A glutamate projected from one helix of the target, a bacterial PIN domain-containing protein, with an aspartate one turn away and a strip of leucine and valine side chains alongside. Against this half acidic, half greasy surface lay a 68-residue minibinder.

The target sequence: MRAVVDTNILVRALIRPQGTVGPVLLHLRRGDYTLLYSDATLEELVVVLHRPRIREKYGLSDEDIRTVVALILLRGEPVTPQVRIRACRDPHDDKFLEVAVSGRADVMVSGDEDLLILSPFQGIPIVSPREFLKMLAAGTEEGKGP

The starting binder: MSKEELKYIDFMIEILKEYKERLKKMLRSISGESESDKREKKRLESFIEFVTSMIERLERRRRELEAQ

Predicted starting complex, target first:
Amino acid sequence: MRAVVDTNILVRALIRPQGTVGPVLLHLRRGDYTLLYSDATLEELVVVLHRPRIREKYGLSDEDIRTVVALILLRGEPVTPQVRIRACRDPHDDKFLEVAVSGRADVMVSGDEDLLILSPFQGIPIVSPREFLKMLAAGTEEGKGP
Amino acid sequence: MSKEELKYIDFMIEILKEYKERLKKMLRSISGESESDKREKKRLESFIEFVTSMIERLERRRRELEAQ
């Protein structure tokens, strides 16, 4: 499964591994999906994680940030956008759609209603983190629970 | 203000350079000529090119900030 994951979800998963979206990074570490990213989406993640408010509030060390970047480089696939898209209310979010289309994503994952309302975008479903985690569970095996 | 941006740029360049060196070592360790080895070599070369391009863009941004 090839997925684009909104920066906010990756940040939340890192700062609260026991939270509801924490399994997104666990599945990535296990190789259960391929994370599609661009230089722009990777840079945005690192910029956000370096904000003093984020680092100080959650106690993020340079090693914590280095570890998640290394994970993305290991389990992810870099995409160079081949298209320019202007579809989002916030233009800064268009880069996720550009990666999804150019990288032939199976799914885009976001909790942002402004992105979710665009689903499906050029045949690419945009789903919540909860829906994404259900898709991953169904794909790895069956007899799943509720 | 630009001090904060310089910090994350320097951190990012450092990580990317370290990862680039790891990729180069992995590439050199592939001595075979099987189809699997050829695919892995191409994958590693593509990642090295991506990381190199990103480092160059960040270094350019760093110089622009220093000129301010």

All structures and effects on binding described here were computed predictions, not laboratory measurements.

The glutamate was Glu43 and its neighbour Asp39. The binder's first helix ran across the target from Pro52 to Leu73, while its second covered Pro78 and the two acids. Each variant was made from, and compared with, the best design so far, called the parent.

Y19V was predicted to underperform the parent. Tyr19, on the binder's first helix, had rested against target Leu73 and hydrogen-bonded to its backbone. Valine has neither the reach nor the hydroxyl to do this, a likely reason for the loss, although the variant could not be placed reliably.

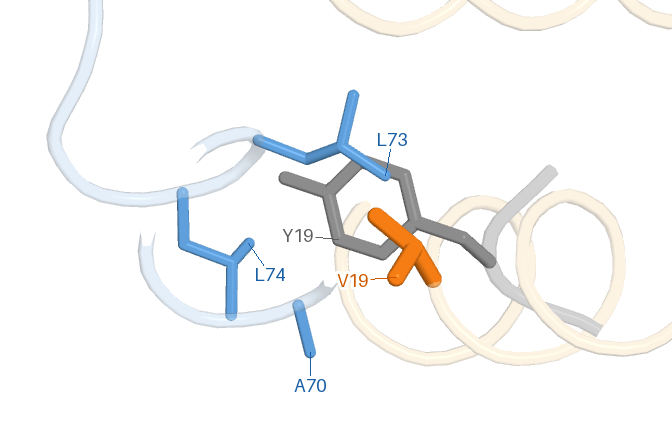
Y19V beside target Ala70, Leu73 and Leu74, with the old side chain gray, the new one orange and target residues blue. Dashes in these pictures mark polar contacts in a single prediction; a bond that most other predictions lack is treated as absent in the text.

In silico, R57F lowered affinity. From the second helix, Arg57 had formed salt bridges with both Asp39 and Glu43 of the target. The variant's position was uncertain, but a phenyl ring would presumably leave those carboxylates without their positive partner.

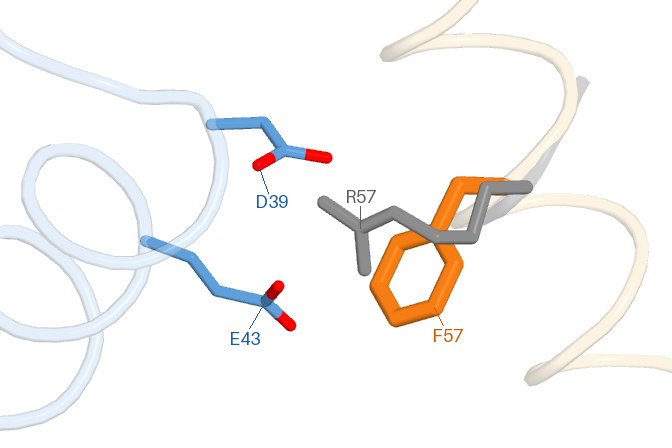
R57F, laid onto the parent's pose, with target Asp39 and Glu43.

The computed affinity of F50M came out behind the parent's. Phe50, also on the second helix, had lain against target Tyr37, Asp39 and Pro78. Tyrosine and proline both make good partners for a flat ring, and flexible methionine may have been a poor substitute. No dependable arrangement emerged for it.

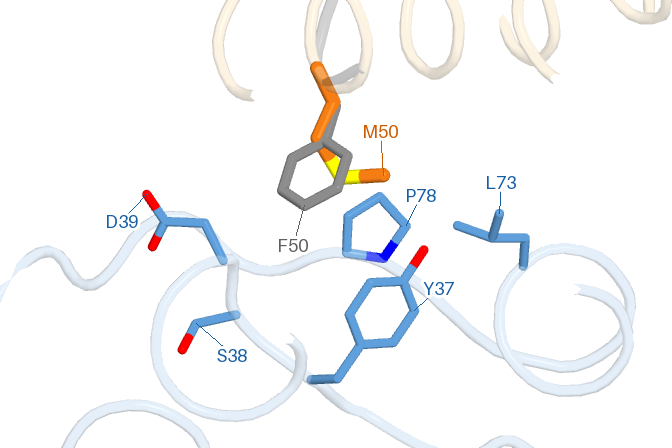
F50M, superimposed on the parent's pose, near target Tyr37, Asp39 and Pro78.

E4Q+F50V weakened predicted binding and left the complex ill defined. Glu4, early in the binder's first helix, had touched target Pro52. Glutamine removed its charge, while valine removed the ring at binder position 50. Given F50M, I suspected the ring, but the two effects were not separated.

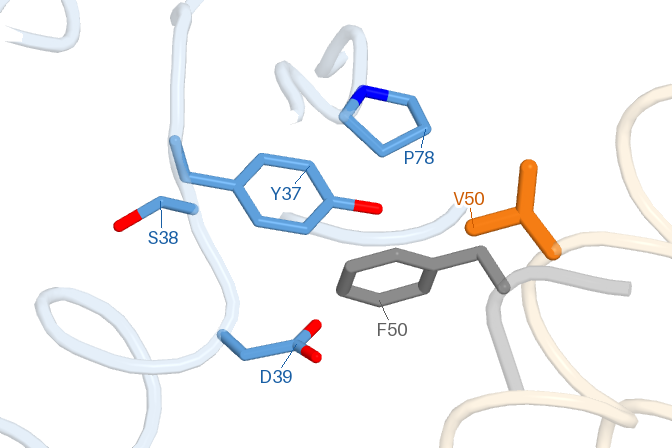
The F50V edit with target Tyr37, Ser38, Asp39 and Pro78.

After M54F, the binder showed a large gain in predicted affinity, and this variant became the parent. Met54, on the second helix, had touched target Asp39, Leu42 and Glu43, whereas phenylalanine touched only Asp39. The new contacts appeared elsewhere: binder Phe11, Ile15 and Phe47 reached target Val69, Ala70 and Glu77, respectively. The local contacts did not explain the gain, though a rigid, nonpolar ring may have seated both helices more favorably.

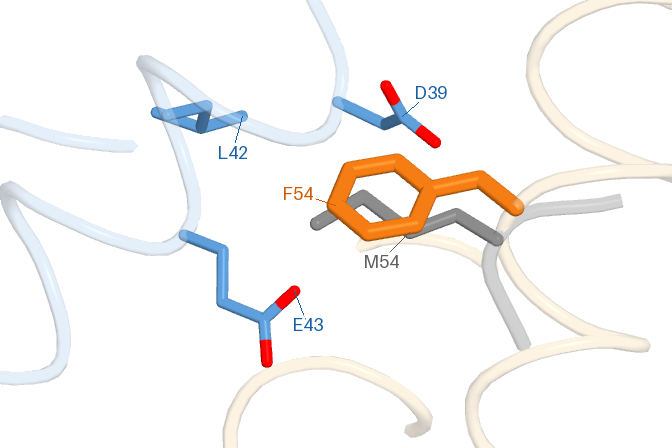
M54F beside target Asp39, Leu42 and Glu43.

F11W fell far short of the new parent in the predictions. Phe11, on the first helix, had nestled among target Val46, His50, Ile65, Arg66 and Val69. The larger indole probably did not fit there, though without a trustworthy placement that remained an inference.

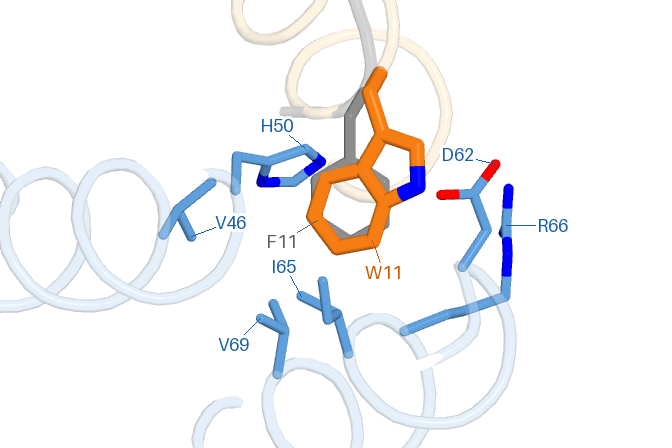
F11W among target Val46, His50, Ile65, Arg66 and Val69.

In silico, F47W+F50L lowered affinity sharply, and no clear binding mode was found. The two binder rings had shared target Pro78, with Phe47 also meeting Glu77 and Phe50 covering Tyr37 through Asp39. Enlarging one and making the other aliphatic may have spoiled this joint fit, and either edit could have been responsible.

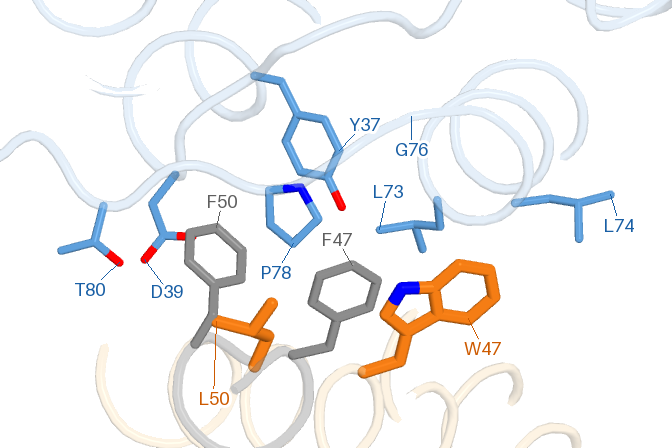
F47W+F50L near target Tyr37, Asp39, Leu73 and Pro78.

The modelled affinity of F11S+I15V came out far behind. Ile15, one turn along from Phe11, had contacted target Arg66, Val69, Ala70 and Leu73. Shrinking both binder residues stripped much of the nonpolar bulk from the first helix's binding face, plausibly why the variant found no convincing seat.

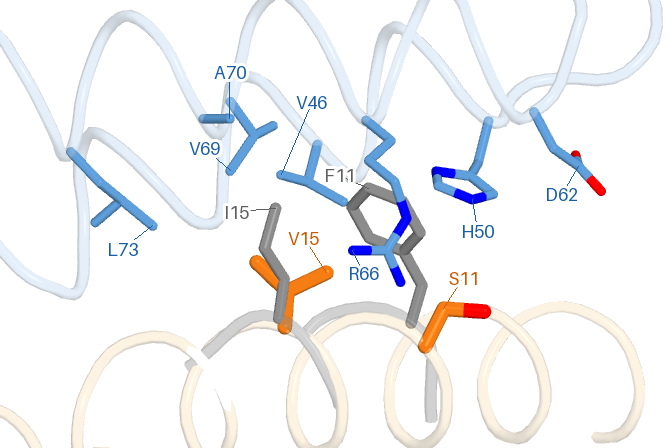
F11S+I15V, laid onto the parent's pose, with target Val46, His50, Arg66 and Val69.

I15V+F54M greatly weakened predicted binding, again with an uncertain structure. Restoring methionine undid the earlier improvement, which alone might account for the loss. The cost of taking a methyl group from binder Ile15, next to target Val69, therefore stayed unknown.

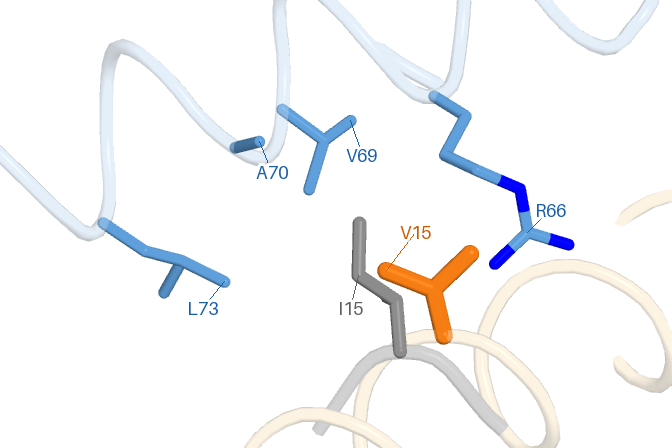
The I15V edit beside target Arg66, Val69, Ala70 and Leu73.

After M1G+Y8I, computed affinity rose, and both edits were carried forward. Binder position 1 made no lasting contact as either methionine or glycine. On the first helix, Tyr8 had hydrogen-bonded to target Glu43 and leaned on Val47 and His50; isoleucine kept only the latter two. Binder Phe11 and Ile15 also let go of target Val69 and Ala70, so the contacts offered no obvious explanation. A compact aliphatic group may suit the surface around target Val47, but neither edit was tested alone.

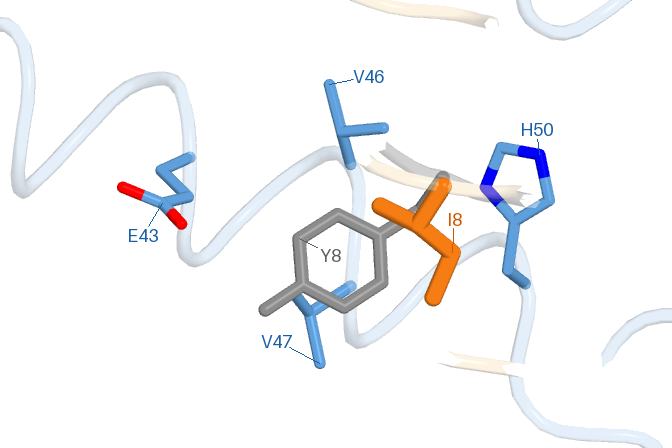
The Y8I edit with target Glu43, Val46, Val47 and His50.

M12L was predicted to match the parent and was not kept. Met12, on the first helix, had lain against target Leu42, Glu43 and Val46. Leucine gave up Leu42 while holding the others, suggesting that a similarly sized hydrophobic side chain was enough.

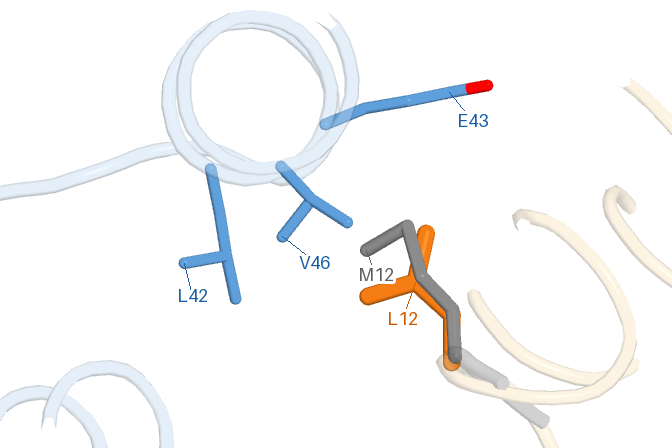
M12L against target Leu42, Glu43 and Val46.

In silico, F11L reduced affinity. Where the binder's phenylalanine had spanned target Val46, His50, Ile65 and Arg66, leucine reached only Arg66. Together with the tryptophan result, this pointed to a site that selected for size and shape as well as hydrophobicity.

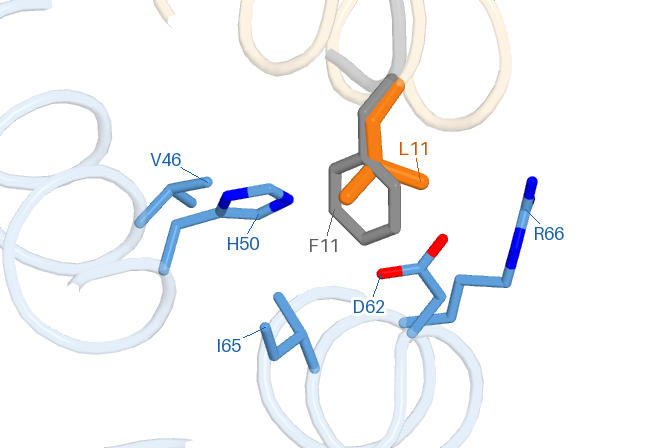
F11L among target Val46, His50, Ile65 and Arg66.

The predicted affinity of E18D came out about even, so the parent stayed. Glu18, on the first helix, had formed a salt bridge with target Arg66 in the starting design but by now only grazed it. The shorter aspartate made no persistent contact, and apparently there was little to lose.

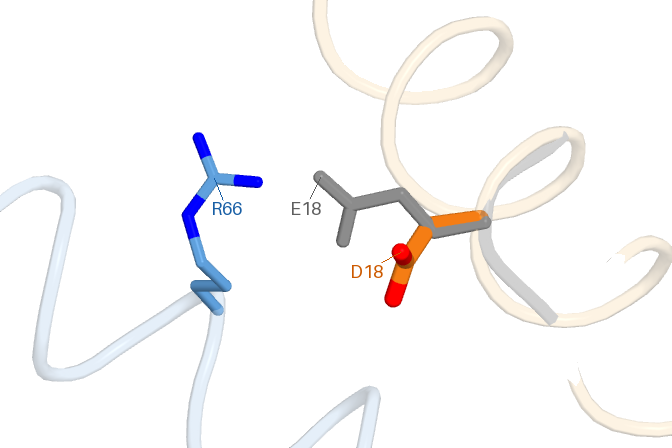
E18D near target Arg66.

E18K left modelled binding essentially unchanged and was also set aside. Lysine did not engage the target either. That the charge could be reversed near target Arg66 without evident cost argued that this parent did not depend on the pairing.

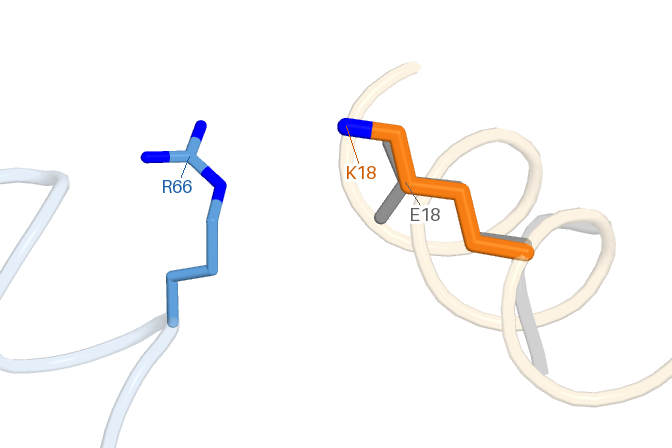
E18K near target Arg66.

After F54H, the binder showed a large loss in predicted affinity. Histidine hydrogen-bonded to both Asp39 and Glu43 of the target, where phenylalanine had simply rested on Asp39, and binder Phe50 lost touch with target Tyr37. Perhaps the new bonds failed to repay the cost of stripping water from polar groups, or the second helix sat less well. Extra hydrogen bonds were no guarantee of a better design.

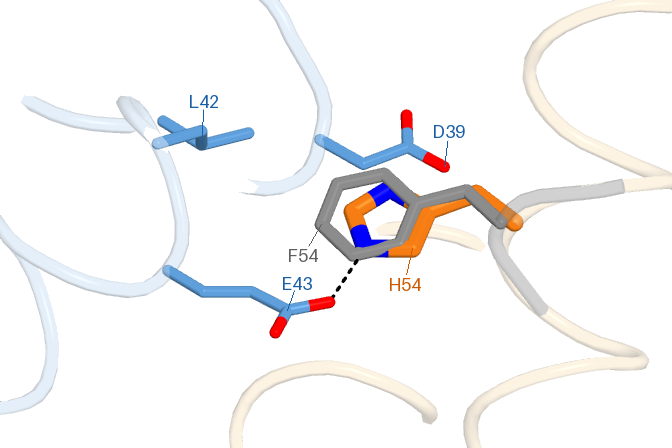
F54H beside target Asp39, Leu42 and Glu43.

M12N+F47S was predicted to underperform the parent by a wide margin. Binder Asn12 held target Val46 but not Leu42 or Glu43, and Ser47 only brushed target Pro78, having lost Glu77. Binder Phe50 also parted from target Ser38, although Phe54 picked up target Glu43. Thinner nonpolar packing on both helices was the likely cause, with each edit's share unresolved.

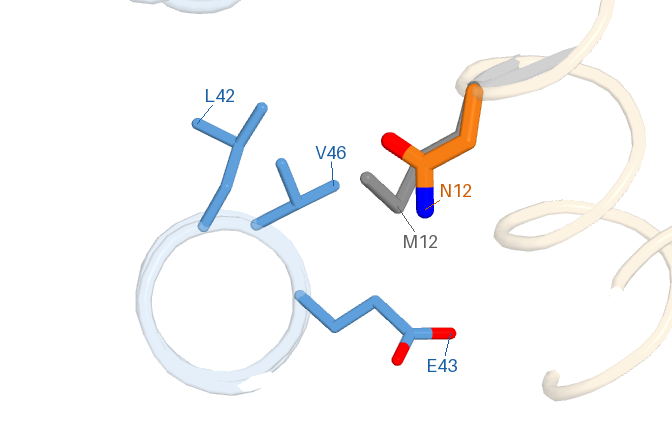
The M12N edit with target Leu42, Glu43 and Val46.

In silico, M12R+R57Y lowered affinity steeply, and the binder's placement became unreliable. One edit put a charge where methionine had met target Leu42 and Val46, and the other removed the charge that had paired with target Asp39 and Glu43. Either mismatch could have hurt.

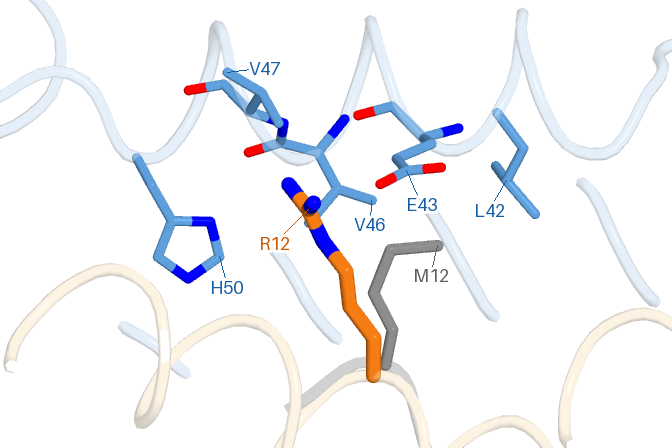
The M12R edit, superimposed on the parent's pose, near target Leu42, Glu43 and Val46.

The computed affinity of E18N+R57V came out far behind the parent's. Neither new side chain kept hold of the target, and the salt bridges from binder position 57 were gone. Binder Arg61 paired with target Glu43 instead, without making up the loss. Since other edits at position 18 had been tolerated, losing Arg57 was the likelier cause.

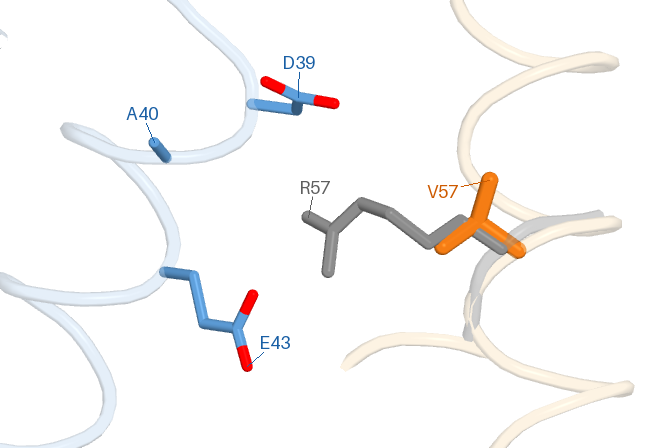
The R57V edit with target Asp39, Ala40 and Glu43.

The best design overall was thus M1G+Y8I+M54F, predicted to bind far better than the starting binder, with a confidently modelled interface.

Its sequence: GSKEELKIIDFMIEILKEYKERLKKMLRSISGESESDKREKKRLESFIEFVTSFIERLERRRRELEAQ

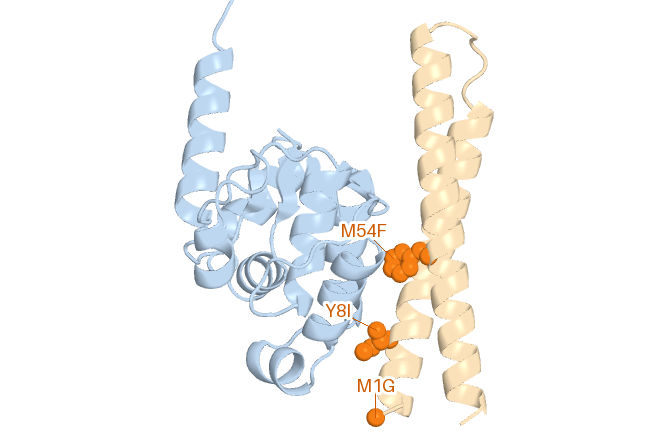
The final complex, with the target pale blue, the binder pale orange and the side chains changed by M1G+Y8I+M54F as orange spheres.

On the binder's first helix, the predictions favored a closely fitted nonpolar face: Phe11 between target Val46, His50 and Ile65, methionine or leucine at position 12 against target Val46, and Tyr19 reaching the backbone of target Leu73. Binder Ile8, Ile15 and Leu16 completed that face, though their individual contributions were not isolated, and position 18 tolerated either charge. On the second helix, they favored phenylalanines at 47 and 50 around target Pro78, Phe54 over target Asp39, and Arg57 bridging target Asp39 and Glu43. They argued against resizing Phe11, shortening Tyr19, giving up the ring at 50, placing a polar ring or a flexible chain at 54, or removing the positive charge at 57.